# Side-chain changes in a minibinder against a TMEM205-like protein

The target was a TMEM205-like domain-containing protein from leotiomyceta.

Target sequence: MPFLTTLTTPAPYHLLSYGTLLGTTFFQSFIGGTTAFRVLPRHAFSTLQSNIFPIYFGMQTVLPVAMALTYPDAAGRGIAGLFEADTRWSALVPTLTMLVTGAANWVVVGPATTGVMKERKHQETRDGKKSYDPGPHSPEMQKLNKKFMRLHGVSSLLNLSGLLAMIWYGIALSERLRI

Starting binder sequence: PSRWLRIAAEAVRFFLARGSRKAAKQFLDVFGEDAYYYYDGGGDDSSSTSDGREYRRLKKLAEEIDDDDDDNAVVDFFLILFFLFKIAIAFVRE

In silico complex, binder last:
């Protein structure tokens, strides 16, 4: 297939959107976050992650939209092919899972986490004690810390579910390769 | 110890019993980041409880494991995901 005529079709843009989504998700989940945690003092790690996550979750939302809009239907149905019964489990369900998990993190769980972080900083001032200092914390700080941990659990479940959907879709895409 | 710490210790024992030192190290690296959300999020790692001891033991082990041993990369990747799901569920249940 001539290279220049391929650029007029949706397929290269779909593949690059997917590759960016998968690569970004894998990197942040297993490399970026863990390396930052290992090499940074806790306050610098917290600052870095609180600035990366809104961008990261935004990418996890926008890229599935870009994938849907560039869906390269094998039967030539365009975007409508995404919604057909023969592509339901190979394309629609994974794409919706990626979108829903990313969007939930971006617009609900992320902002809720940021709100709890701000409340914890105010509580640290009232208690005269950092959230990570040893020893017993006030009942108010204990409640905030538990809420923060629950939000992290929800965010992690969403991220890992999205990653599984990305892996599933990658396998489905591989069946369309001419090899 | 807390459920998420028990799951983390179970995962490490499982990978070491399989001879998958690289997977054990990889899991412990991700575990260290997850523990941030527990202990920097207000957990008490100075406790004299089994939780405080177990957390410090796993943290030290993450620094000491030699990860150049053999592994079964594909199976171990999905097993790491399995344990991470269990830990995330434990965080939600707390």
């Amino acid at each position: 297939m001539p290279f220049l005529t391929t650029l007029t079709t949706p397929a290269p843009y779909h593949l690059l959107s997917y590759g960016t989504l998968l690569g970004t998700t894998f990197f942040q989940s297993f490399i970026g976050g863990t390396t930052a945690f290992r090499v940074l003092p806790r306050h610098a790690f917290s600052t870095l992650q609180s600035n990366i996550f809104p961008i990261y979750f935004g990418m996890q939302t926008v890229l599935p939209v870009a994938m849907a809009l560039t869906y390269p239907d094998a039967a030539g149905r365009g975007i409508a092919g995404l919604f057909e019964a023969d592509t339901r489990w190979s394309a629609l369900v994974p794409t919706l899972t990626m979108l829903v998990t990313g969007a939930a993190n971006w617009v609900v769980v992320g902002p809720a986490t940021t709100g709890v972080m701000k409340e914890r900083k105010h509580q640290e001032t009232r208690d005269g004690k950092k959230s990570y200092d040893p020893g017993p914390h006030s009942p108010e700080m204990q409640k905030l810390n538990k809420k923060f941990m629950r939000l992290h659990g929800v965010s992690s479940l969403l991220n890992l579910s999205g990653l599984l959907a990305m892996i599933w879709y990658g396998i489905a895409l591989s069946e369309r390769l001419r090899i | 110890p807390s459920r998420w710490l028990r799951i983390a210790a179970e995962a490490v024992r499982f990978f070491l019993a399989r001879g998958s030192r690289k997977a054990a190290k990889q899991f412990l690296d991700v575990f260290g980041e997850d523990a941030y959300y527990y202990y920097d999020g207000g957990g008490d790692d100075s406790s004299s409880t089994s939780d405080g001891r177990e957390y410090r033991r796993l943290k030290k082990l993450a620094e000491e494991i030699d990860d150049d041993d053999d592994d079964n990369a594909v199976v171990d990747f999905f097993l790491i995901l399995f344990f991470l799901f269990k830990i995330a569920i434990a965080f939600v249940r707390e």

All complexes were modeled, so structures and binding outcomes alike are predictions rather than measurements.

## 1. D34L, G42S and F91L

The binder changes D34L, G42S and F91L left predicted binding about level with the starting design, which was retained. L34 hydrogen-bonded to target H152 through its backbone, and loop residue S42 formed a backbone hydrogen bond with target Y132. L91 kept target M149 but exchanged H152 for G153. New and lost contacts may have balanced.

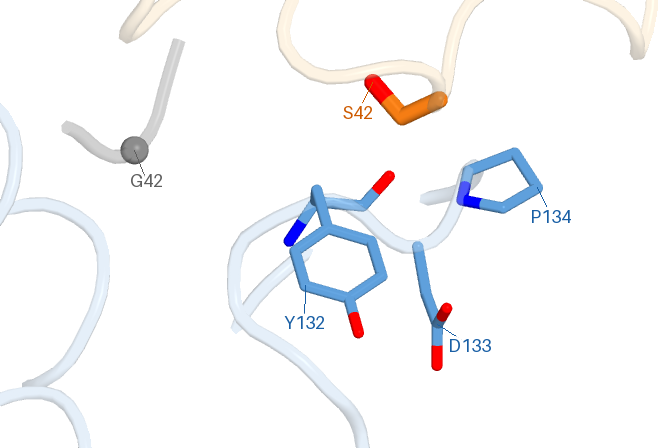
G42S near target Y132 and P134, with the old binder overlaid on the new pose (old side chain gray, new orange, target residues blue). The close-ups each come from a single predicted structure, whose polar contacts are dashed; the text counts only contacts that most of the models share.

## 2. L81A, F85L and E94A

Combining L81A, F85L and E94A gave a large predicted loss against the starting design. Previously, L81 had rested on target F30, F85 on target L157, L160 and L164, and E94 on target M149. The variant could not be placed reliably, but its smaller side chains probably covered less of this nonpolar surface.

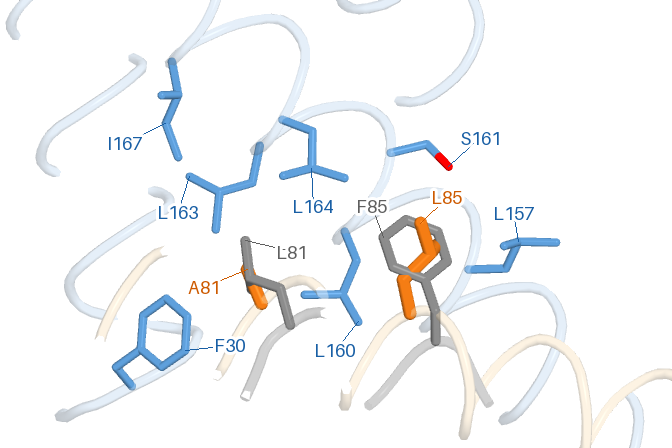
F85L and L81A with target F30, L157, L160 and L164.

## 3. E33D, Y37F and F85H

With E33D, Y37F and F85H, the binder came out behind the starting design in the prediction. The shorter D33 lost a hydrogen bond to the backbone of target T34, and the more polar H85 kept only L157 of the target's leucine patch. These losses may have outweighed the new contacts of binder F37 with target F45 and M149.

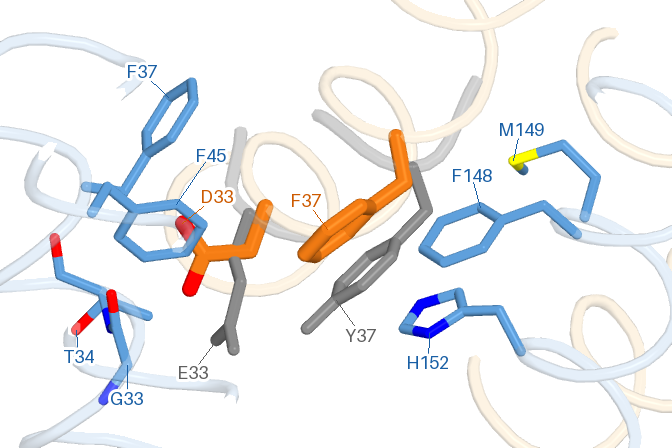
Y37F and E33D with target T34, F45, F148 and H152.

## 4. E33D and A88G

E33D paired with A88G was predicted to weaken binding relative to the starting design. No dependable pose emerged. Aspartate may again have fallen short of the target T34 backbone, while glycine removed the methyl group that had met target L157 and may have loosened binder helix 4.

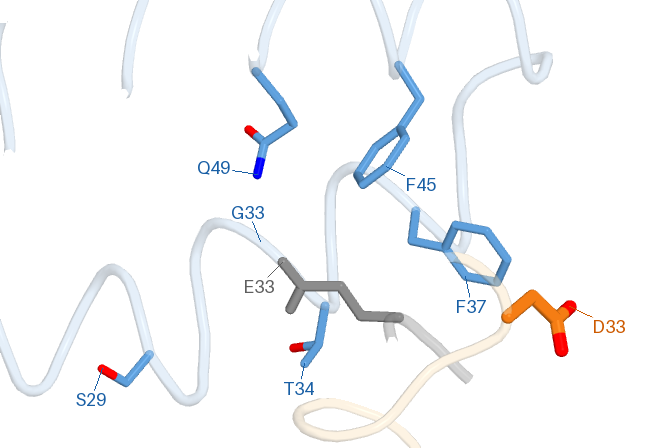
E33D overlaid on the earlier pose, near target G33, T34 and F37.

## 5. G32W and Y37R

G32W and Y37R put the variant far behind the starting design in the prediction. Its placement was uncertain. Arginine brought a charge to where Y37 had lain against target F148 and H152, and tryptophan added bulk where G32 had grazed target F37. Either could have disrupted the fit.

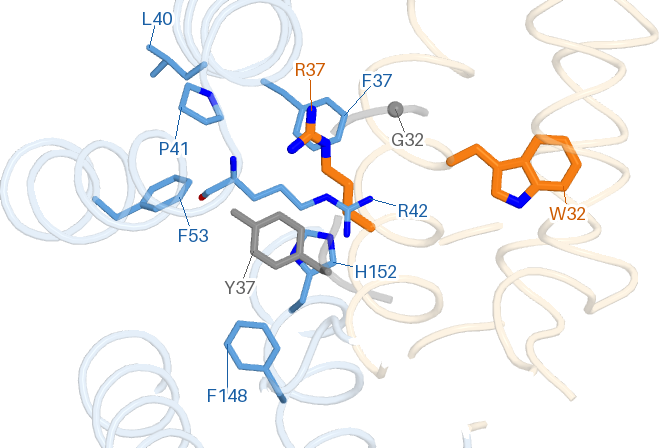
Y37R and G32W overlaid on the earlier pose, near target F37, F148 and H152.

## 6. D40R and F77L

A large predicted loss against the starting design followed D40R and F77L. D40 had formed a salt bridge with target R42, and F77 had touched target F26, F30 and I167. Charge repulsion and reduced nonpolar contact were both plausible causes, although there was no reliable pose to examine.

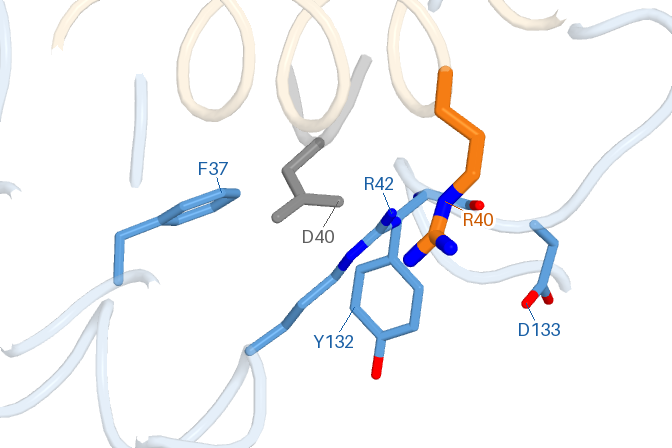
D40R overlaid on the earlier pose, near target R42 and Y132.

## 7. Y37T and F91I

Y37T with F91I was predicted to weaken binding greatly compared with the starting design. The original rings had together covered target F148, M149 and H152. Short, beta-branched replacements may have reached that surface poorly or destabilized the binder's helices, but the variant's position remained unresolved.

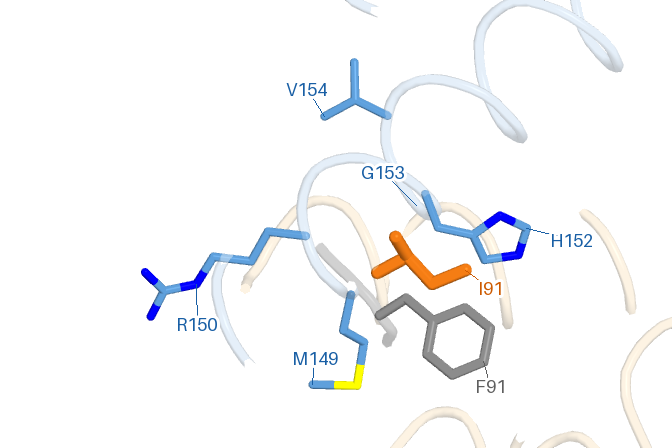
F91I overlaid on the earlier pose, near target M149, H152 and G153.

## 8. Y39F, L84M and F91K

Y39F, L84M and F91K made little predicted difference, so the starting design remained the best design so far. Binder positions 39 and 84 were peripheral before and after. K91, like L91 earlier, contacted target M149 and G153, suggesting that lysine's aliphatic stem could partly replace the ring.

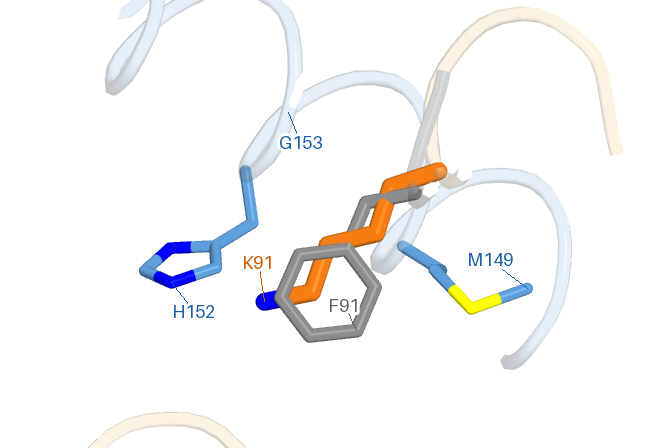
F91K with target M149, H152 and G153.

## 9. G32L and Y37W

The variant carrying G32L and Y37W came out far ahead in the prediction and became the best design so far. W37 kept the tyrosine's contacts with target F148 and H152 and added F45 and Q49, while L32 only brushed target F37. Binder D29, V30 and E33 also gained contacts. The larger ring offered a plausible explanation, but neither change was tested alone.

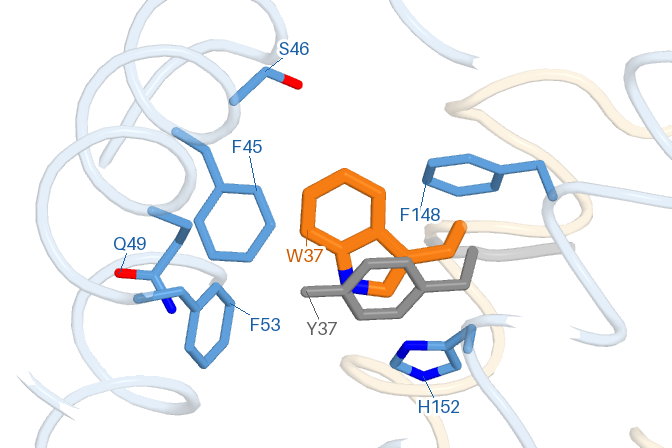
Y37W with target F45, Q49, F148 and H152.

## 10. Q26L, D29H and W37I

Q26L, D29H and W37I produced a predicted loss against variant 9 and were dropped. Of the tryptophan's partners, I37 retained only target F148. L26 gave up a hydrogen bond to the backbone of target F30, and H29 lost the salt bridge with target R38, so all three changes may have contributed.

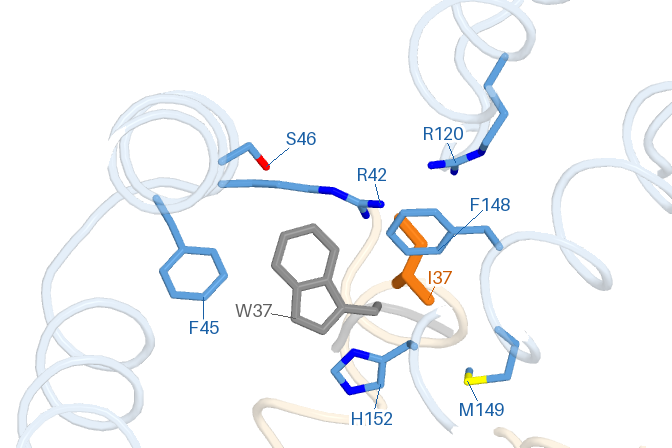
W37I with target F45, F148 and H152.

## 11. E33K and W37Y

E33K and W37Y left the prediction roughly level with variant 9, which was retained. Y37 lost target F45 and Q49, whereas K33 kept target G33, F37 and F45 and added T34. Lysine may have compensated for the smaller ring, or G32L may have mattered more than its sparse contacts suggested.

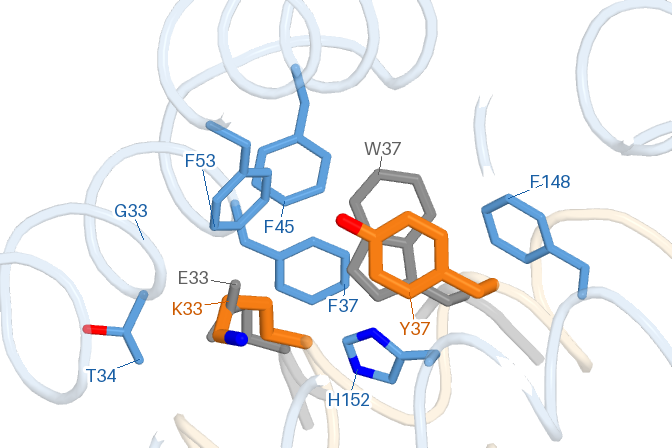
W37Y and E33K with target T34, F37, F45 and F148.

## 12. K22R, I80M and V92I

K22R, I80M and V92I were predicted to strengthen binding over variant 9, and all were carried forward. M80 reached target F30, where isoleucine had made no lasting contact. I92 stayed on target G153 and V154, and position 22 remained off the interface. Added nonpolar coverage from the longer methionine or larger isoleucine may explain the gain.

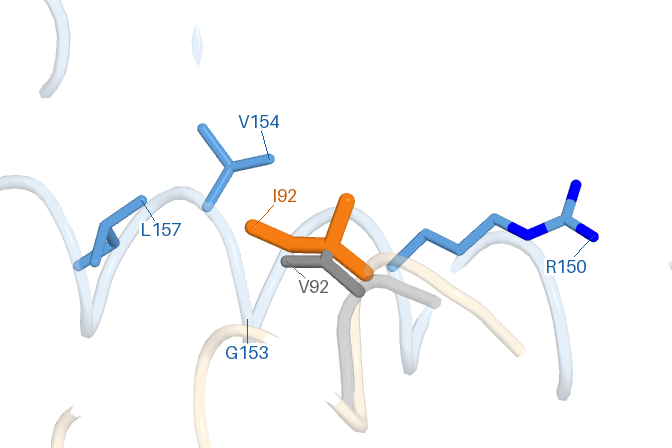
V92I with target G153, V154 and L157.

## 13. D29Y, E33F and I89V

Adding D29Y, E33F and I89V caused a large predicted loss against variant 12. Y29 still touched target R38 but could not form the salt bridge, and V89 lost a marginal contact with target L157. F33 reached more of the target, adding T34 and Q49, so broader contact there did not ensure a better prediction.

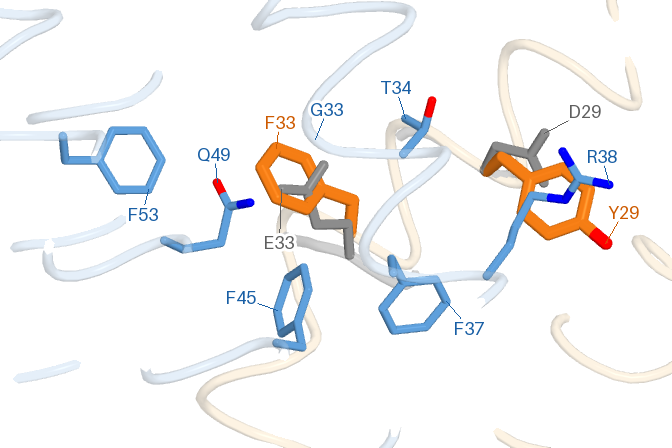
E33F and D29Y with target T34, F37, R38 and Q49.

## 14. E33M, S46A and R93L

E33M, S46A and R93L yielded a predicted gain over variant 12, making this the best design so far. M33 lay against target G33, T34 and F37, a largely nonpolar patch that plausibly suited a flexible, uncharged chain. Binder Y36 gained a hydrogen bond to target S46, although binder D40 lost its salt bridge with target R42. A46 only skimmed target P134 and L93 made no stable contact, but neither could be ruled out as a contributor.

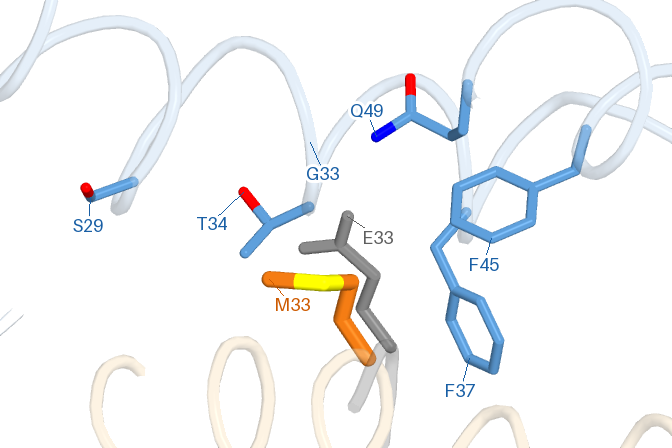
E33M with target G33, T34 and F37.

## 15. D29E, V30T and W37Y

With D29E, V30T and W37Y, the variant fell behind variant 14 in the prediction. E29 preserved the salt bridge with target R38, making the other changes likelier causes. The more polar T30 largely lost target F30 and T34, and Y37 kept target F148 but lost M149 and H152. Binder Y36 also lost its hydrogen bond to target S46.

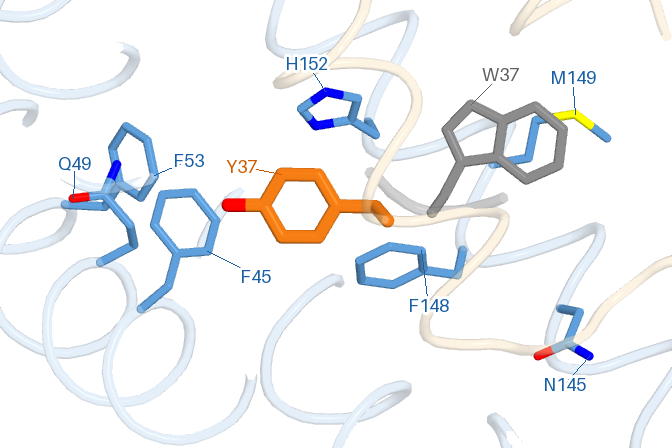
W37Y with target F148, M149 and H152.

## 16. L32I, L84R and F85M

L32I, L84R and F85M were predicted to weaken binding relative to variant 14 and were not kept. I32 remained peripheral, R84 hydrogen-bonded to the backbone of target S29, and M85 kept the target's leucine patch but lost S161. The binder shifted, and its Y36 no longer bonded to target S46. That shift or the missing ring may have outweighed the new bond.

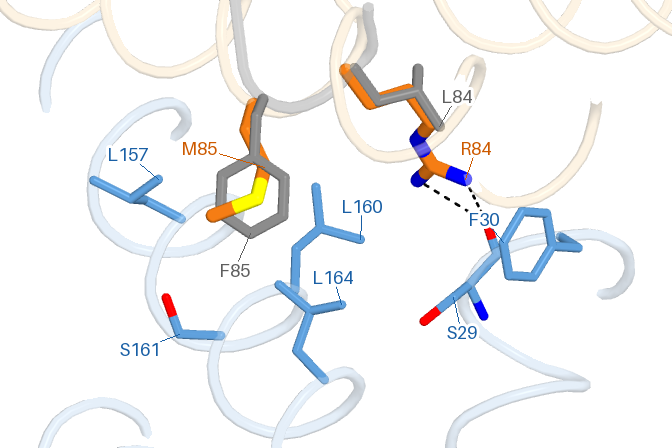
F85M and L84R with target S29, L157, L160 and L164.

## Final design and target preferences

Variant 14 was the best overall, far ahead of the starting design in the prediction and with a confidently modeled interface. It carried K22R, G32L, E33M, Y37W, S46A, I80M, V92I and R93L.

Final binder sequence: PSRWLRIAAEAVRFFLARGSRRAAKQFLDVFLMDAYWYYDGGGDDASSTSDGREYRRLKKLAEEIDDDDDDNAVVDFFLMLFFLFKIAIAFILE

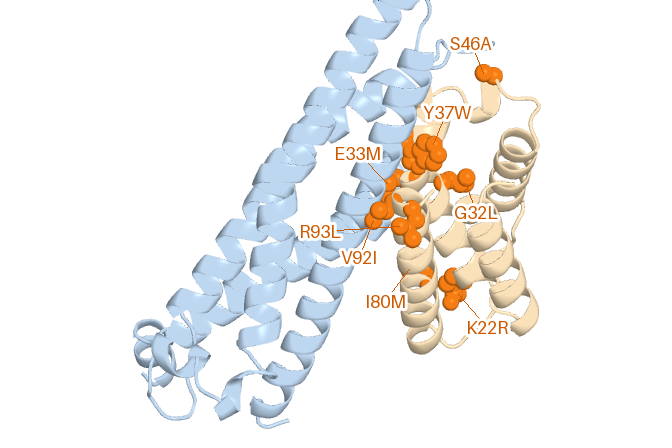
The final complex, with the target pale blue, the binder pale orange and side chains that differ from the start as orange spheres.

Because changes were always grouped, preferences at single positions remained inferences. Overall, the predictions favored two largely hydrophobic binder helices with acidic residues nearby. On helix 2, they favored a large aromatic residue at position 37, tryptophan or in some contexts tyrosine, against target F148 and H152. Binder Y36 lay on target F37 and F45, while valine at 30 and a long, flexible chain at 33 suited the surface around target T34. Binder D29 paired with target R38, D40 with target R120, and D44 and D45 with target R42.

On helix 4, the predictions favored F77, M80 and L81 around target F30, F85 on target L157, L160 and L164, and compact nonpolar residues at 88 and 92. Position 91 tolerated leucine or lysine. They disfavored combinations that removed the acid at binder position 29 or 40, put aspartate or phenylalanine at 33, removed the ring at 37, replaced F85, or shrank the side chain at 77, 81 or 88.